Biochemist: The target is a transcriptional repressor from Mycobacteriales, possibly just one domain of it: MARADHDLHPEPAGQRYARQLLRGHGLRCTVPRLVVLSALESARDRGHLTVAQIRDEVSAAGHEVDLTTVYRTVSTLVDATVLHALVVDERVASYGLTDTPHHHAVCTGCGAIDEVPAADLSAALAAARSGSRFALPDTAGLTLHGLCPTCQRA

The starting minibinder is: NKEKSVEQAKKIIEYFEEEVKEFAEEYEGADELNARILLKKLKRKKFPFEGVFQILAKEGDKEEIKKLYDEFEEKFKKFIEKFKKKLQ

A model of the two together, with the target as the first chain:
């Protein structure tokens, strides 16, 4: 490994993941796509993010994007099935990576979101897949509506 | 900050109007089944657009952003009615 006059690793590890994901979907690796996907990968365990939350995560990572750029970017990535959108009662979309099963319970009282483990719903999804004429992918998500513990005690 | 949110709202409207125009052009050549598919796709794209306007209204000039949204909504409504007429 000889001397280099510039950074030997010019992109963060999260952008390497984003680049691989974009290439796997046949998409060009533009800066907005890289930083948005890196933000969503970093926030994977927190679930889906809104456009504003994505902008804030990108900013915290040291990049600057406005809401317009984030909106255009996630729209393109949803069309390409790289991302999937989750929409709740307020017509506010949040976005998550499509490559993992994600199931959610949404509180009809306050909008609180809980993740439902994929293993707990695998039989239900298999039954839905058997009962539908549609080709339902393994990454299909279920959104269930109910009351969170706080709203149950109201 | 408020002036930036209004500018972003205008840019998002322009972007979505381009999307609507592209859908309209594809619709011109579509049979009835494909036209119904296109309508569903367009409705799905409008959902995130509405959400972004709610964010911009919270962060910026709510009255000006609401005015921009209402003006766009009237145009979109008229376009959708025209779109639906071709499905019969």
């Amino acid at each position: 490994m000889a001397r280099a006059d510039h950074d030997l690793h010019p992109e963060p590890a999260g952008q390497r993941y984003a680049r691989q994901l974009l290439r796997g979907h046949g998409l060009r690796c533009t800066v907005p796509r890289l930083v948005v996907l890196s933000a969503l990968e970093s926030a994977r365990d927190r679930g889906h993010l809104t456009v504003a939350q994505i902008r804030d995560e990108v900013s915290a990572a040291g990049h600057e994007v406005d809401l317009t750029t984030v909106y255009r970017t996630v729209s393109t990535l949803v069309d390409a099935t790289v991302l999937h959108a989750l929409v709740v009662d307020e017509r506010v979309a949040s976005y998550g990576l499509t490559d993992t099963p994600h199931h959610h319970a949404v509180c009809t009282g306050c909008g609180a979101i809980d993740e439902v483990p994929a293993a707990d719903l695998s039989a239900a999804l298999a039954a839905a897949r058997s009962g539908s004429r549609f080709a339902l992918p393994d990454t299909a998500g279920l959104t269930l509506h109910g009351l969170c513990p706080t709203c149950q005690r109201a | 900050n408020k002036e930036k949110s209004v500018e972003q709202a205008k840019k998002i409207i322009e972007y979505f109007e381009e999307e609507v125009k592209e859908f309209a052009e594809e619709y011109e050549g579509a049979d009835e089944l494909n036209a119904r598919i296109l309508l569903k796709k367009l409705k799905r794209k409008k959902f995130p657009f509405e959400g972004v306007f709610q964010i911009l209204a919270k962060e910026g000039d709510k009255e000006e952003i609401k005015k921009l949204y209402d003006e766009f909504e009237e145009k979109f409504k008229k376009f959708i009615e025209k779109f639906k007429k071709k499905l019969q």

Structural biologist: All structures and outcomes here are computed predictions, and none is confirmed by experiment.

Biochemist: What does I12A do? In the binder's first helix, I12 rests against target T68.

Structural biologist: It is predicted to stabilize the complex greatly, and becomes the current lead. A12 only grazes target T68 and Y71, so the smaller side chain may let the helix settle more comfortably.

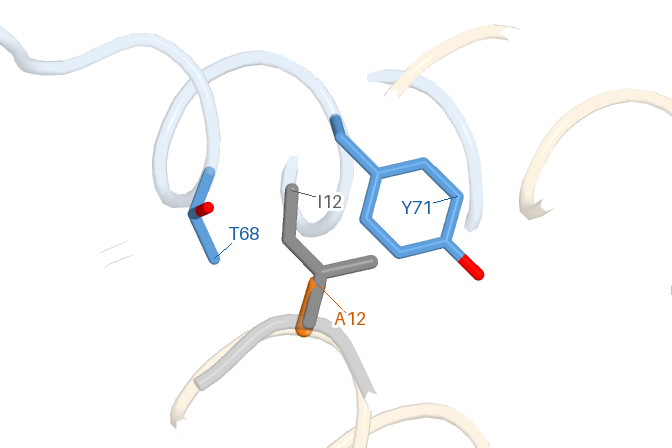
I12A near target T68 and Y71, with the old side chain gray, the new one orange and target residues blue. Each close-up shows one of several predicted models, with close polar atoms joined by dashes; the text goes by what most predictions agree on, which may be fewer bonds.

Biochemist: And Y15A with G51M? Binder Y15 packs against target T68 and R72, while G51, in the second helix, has no lasting contact.

Structural biologist: That design ranks far below the current lead, with no reliable binding pose. Losing the aromatic ring could be responsible, but so could the added methionine.

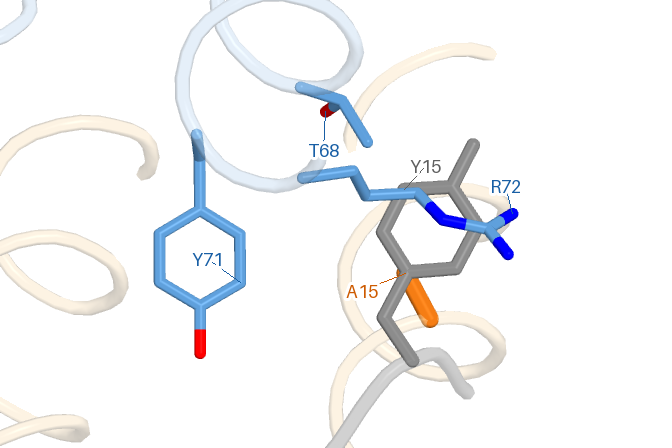
Y15A with target T68, Y71 and R72.

Biochemist: What about L33A and P48L, both in the second helix? L33 makes no steady target contact, and P48 just brushes target Y71 and Y95.

Structural biologist: The pair ranks higher and is carried forward. A33 stays off the interface, whereas L48 packs against target Y71, S75 and Y95. Leucine probably fills that partly aromatic surface better, though neither mutation appears alone.

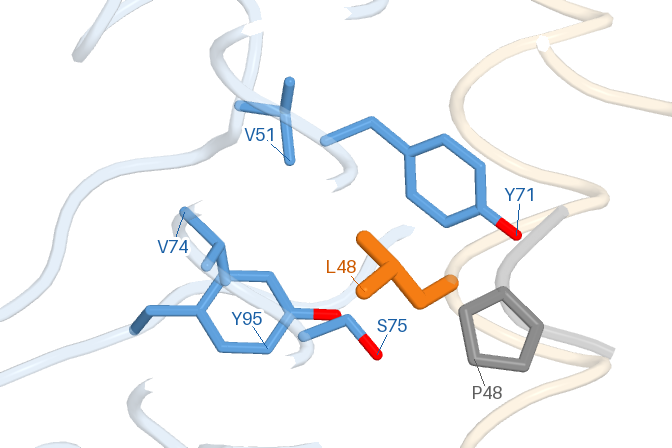
P48L among target V51, Y71, V74, S75 and Y95.

Biochemist: Next come Q8M, E19S and E73D. In the first helix, Q8 touches target D66 and hydrogen-bonds to the backbone of L67 and T68, and E19 bonds to target S75 near D79. E73, in the third helix, has no steady contact.

Structural biologist: Predicted binding is much weaker. M8 keeps D66 and its own backbone bond to T68, but loses the side-chain bonds. S19 lets go of the target, and binder Y15 loses target Y71 and S75. The cost could come from several of these changes.

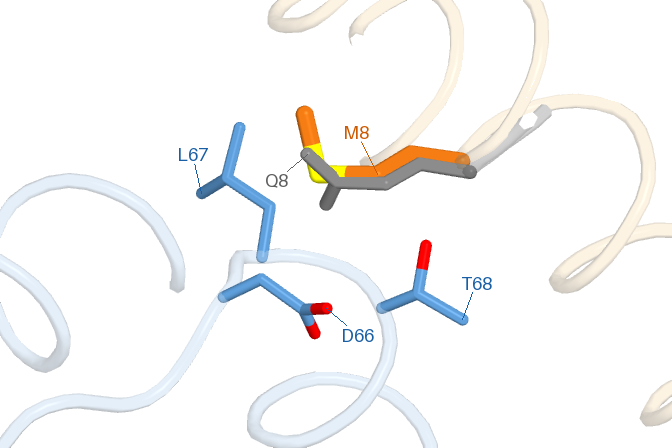
Q8M beside target D66, L67 and T68.

Biochemist: How do K41F, V52I and L56F fare? Along the second helix, K41 grazes target D79, V52 lies against L67 and Y71, and L56 against L67.

Structural biologist: They score far below the current lead. F41 and F56 keep similar contacts, but I52 loses target L67, as does binder Q8's hydrogen bond. Extra bulk may crowd this hydrophobic patch.

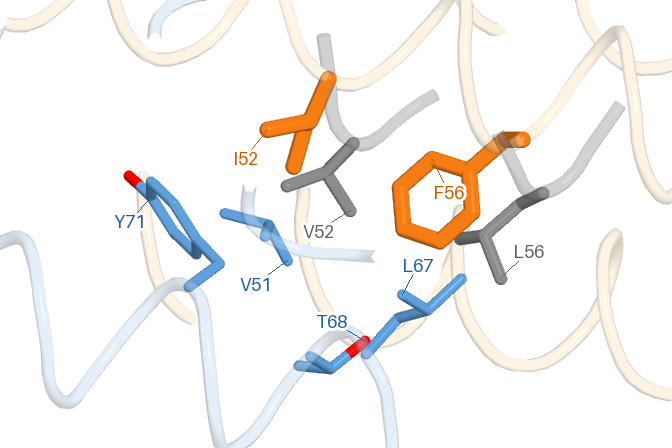
V52I and L56F with target V51, L67, T68 and Y71.

Biochemist: And Y15K alone? In the current lead, that tyrosine lies against target Y71, R72 and S75, and hydrogen-bonds to S75.

Structural biologist: It is predicted to destabilize the complex severely, leaving no dependable pose. Lysine lacks the ring's flat face and would bring positive charge near target R72.

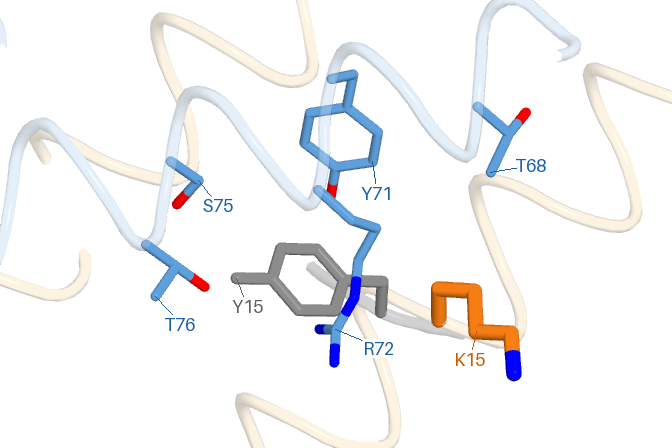
Y15K with target T68, Y71, R72, S75 and T76.

Biochemist: What about Q8N, shortening the glutamine that touches target D66 and bonds to the L67 and T68 backbone?

Structural biologist: It ranks lower. N8 keeps those bonds and adds another to T68, so local contacts don't explain the result. The shorter reach may shift the binder, since its L48 loses target Y71 and its K45 loses S75.

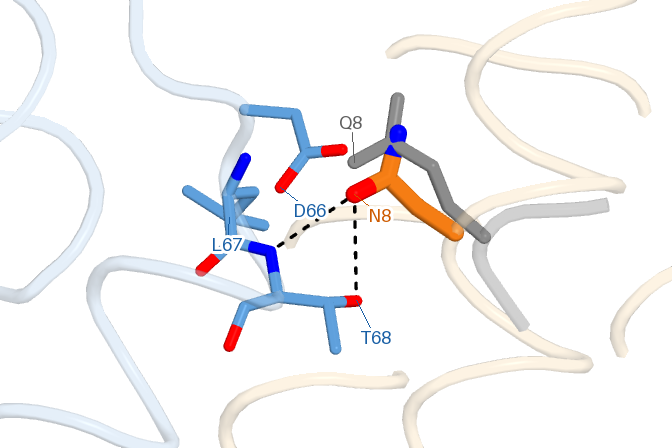
Q8N beside target D66, L67 and T68.

Biochemist: Then Y15F with F47I? Y15 has its ring contacts and bond to target S75, and F47, in the second helix, covers target V87, R91, V92 and A93.

Structural biologist: Predicted binding is stronger, making this the current lead. F15 retains Y71, R72 and S75, suggesting the hydroxyl is dispensable. I47 sits against target loop residues E90 and R91, while binder K41 and K43 gain salt bridges to target D79 and E90. Either mutation could drive the gain.

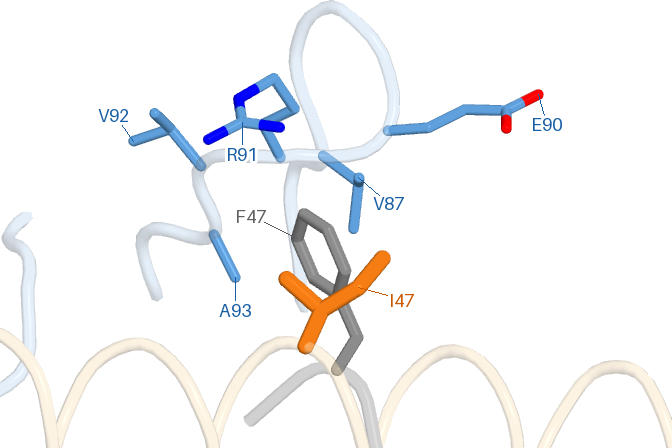
F47I with target V87, E90, R91, V92 and A93.

Biochemist: What happens with F16Y and K45L? Binder F16 skims target Y71, and K45 hydrogen-bonds to target S75 and forms a salt bridge with D79.

Structural biologist: The design scores below the current lead. Y16 still only skims Y71, but L45 can make neither polar interaction, which is the likelier cause.

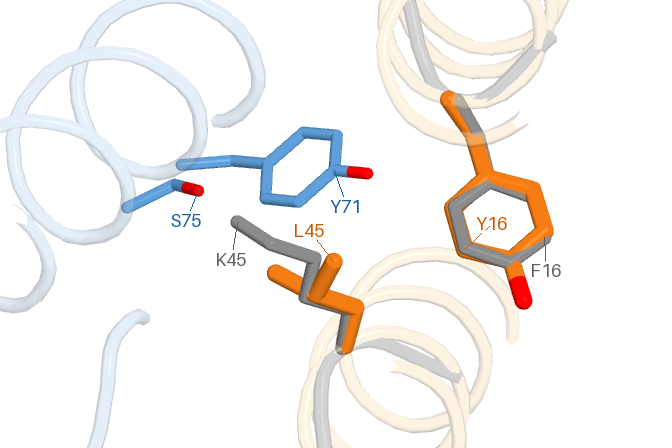
K45L and F16Y near target Y71 and S75, with the old binder laid onto the new pose.

Biochemist: How about Q8M, G51E and Q54R? Binder Q8 touches target D66 and T68 and bonds to the L67 and T68 backbone. G51 has no steady contact, and Q54 grazes target R91.

Structural biologist: Together they are predicted to stabilize the complex, and all are kept. M8 packs against D66 and T68. Binder E51 reaches target V51 and V92, and R54 bonds to target R91's backbone despite their like charges. Q8M also appeared in a much lower-ranking design, so its companions may supply the benefit.

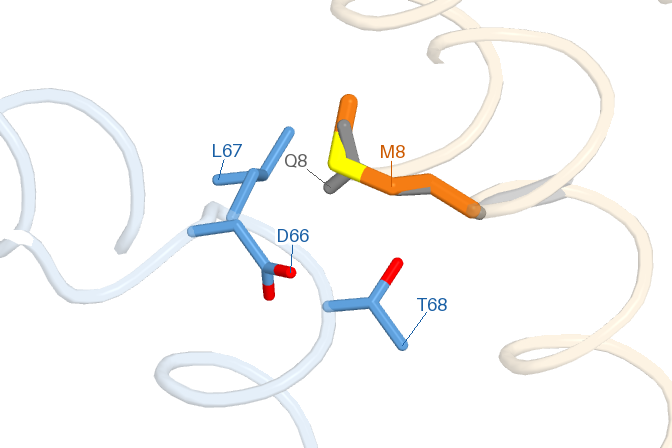
Q8M beside target D66, L67 and T68, with the old binder laid onto the new pose.

Biochemist: And E51W with E59K? Binder E51 rests on target V51 and V92, and E59 forms a salt bridge with target R55.

Structural biologist: This ranks much lower. W51 lies against target T50, V51 and A52 but leaves V92, and K59 puts a positive charge beside R55. Both bulk and repulsion plausibly contribute.

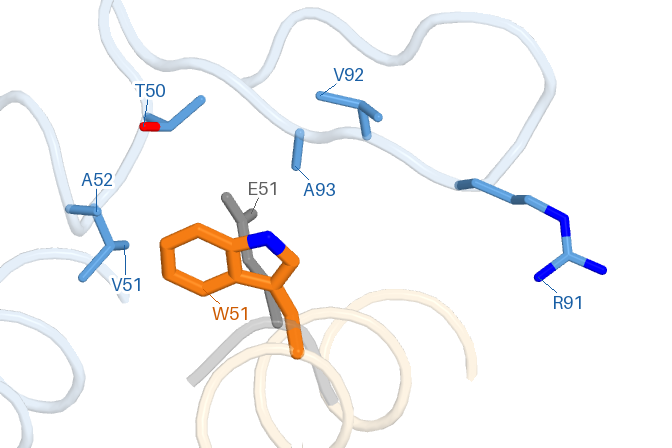
E51W with target T50, V51, A52, R91, V92 and A93.

Biochemist: What of L48I and F49Y? Binder L48 nestles among target V51, Y71, S75 and Y95, and F49 touches Y71.

Structural biologist: Predicted binding is far weaker, and no trustworthy pose emerges. Isoleucine's branching near the backbone or tyrosine's added hydroxyl may disturb the fit around target Y71.

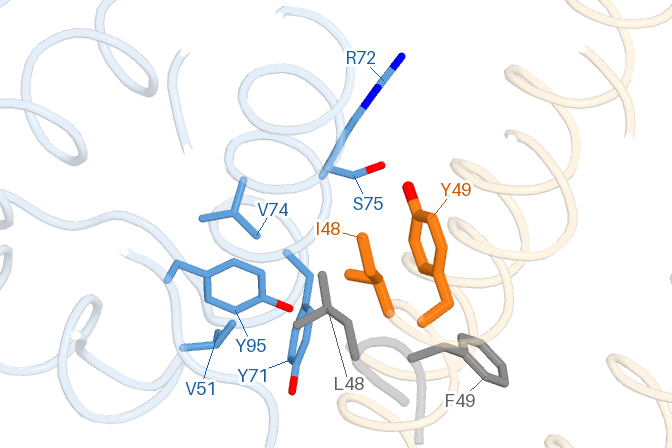
L48I and F49Y with target V51, Y71, R72, V74, S75 and Y95.

Biochemist: Suppose L48I comes with F15L instead? L48 has those same partners, and F15 covers target Y71, R72 and S75.

Structural biologist: That scores well below the current lead. Both new residues lose target S75, and I48 also loses target V51. Shape seems to matter beyond hydrophobicity, though the two effects can't be separated.

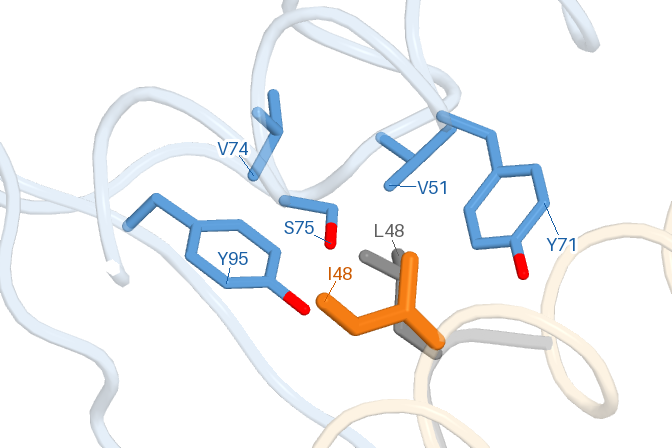
L48I among target V51, Y71, V74, S75 and Y95.

Biochemist: And F15D, F16I and I47H? Binder F15 lies on target Y71, R72 and S75, F16 skims Y71, and I47 contacts V87, E90, R91 and V92.

Structural biologist: They are predicted to destabilize the complex considerably. D15 gains a hydrogen bond to Y71 and a salt bridge to R72, but I16 loses contact and H47 keeps only V87 and E90. The polar bonds apparently cannot repay the lost packing.

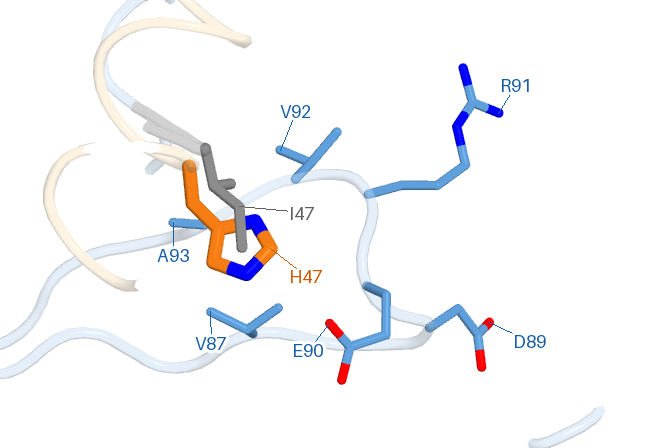
I47H with target V87, D89, E90, R91, V92 and A93.

Biochemist: What about R44K with L48F? Binder R44 leans on target A85, and L48 on target V51, Y71, S75 and Y95.

Structural biologist: The pair ranks lower. K44 loses A85. F48 adds target V74, but binder V52 and I55 lose target V51 and A52, respectively, so the ring may nudge the helix away.

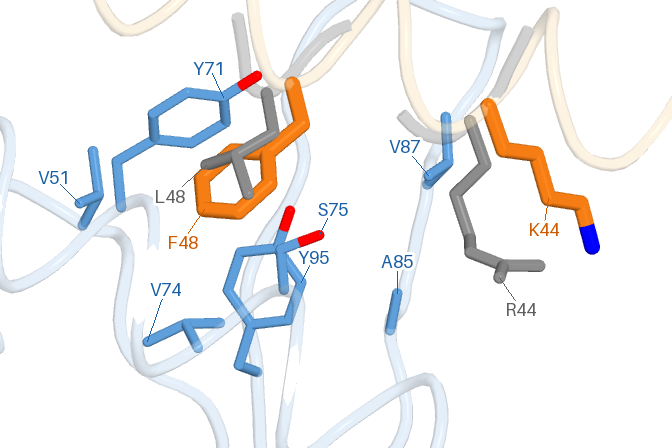
L48F and R44K with target V51, Y71, V74, S75, A85, V87 and Y95.

Biochemist: Which design is best overall?

Structural biologist: The one combining Q8M, I12A, Y15F, L33A, F47I, P48L, G51E and Q54R. It ranks far above the start, with a confidently predicted interface: NKEKSVEMAKKAIEFFEEEVKEFAEEYEGADEANARILLKKLKRKKILFEEVFRILAKEGDKEEIKKLYDEFEEKFKKFIEKFKKKLQ

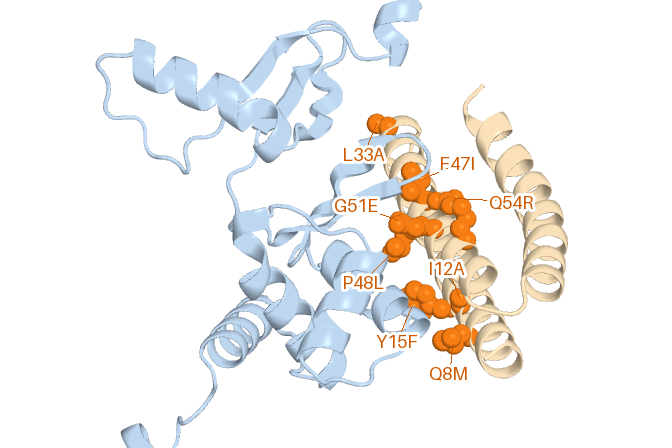
The final complex, with the target pale blue, the binder pale orange and side chains that differ from the start as orange spheres.

Biochemist: So what does this target want from a binder?

Structural biologist: The predictions favor close-fitting packing around target Y71: a small residue at binder position 12, an aromatic ring at 15 and leucine at 48, supported by F49. Binder V52, I55 and L56 cover target L67, while I47, E51 and R54 extend the interface toward target R91 and V92. The higher-ranking designs also keep binder K45 opposite target D79 and binder E59 opposite target R55.

They disfavor losing the ring at 15, isoleucine or phenylalanine at 48, asparagine at 8, extra bulk at 52 and 56, and giving up those charge pairs. Only I12A, Y15K and Q8N appear alone, so the other preferences are inferred from combined mutations.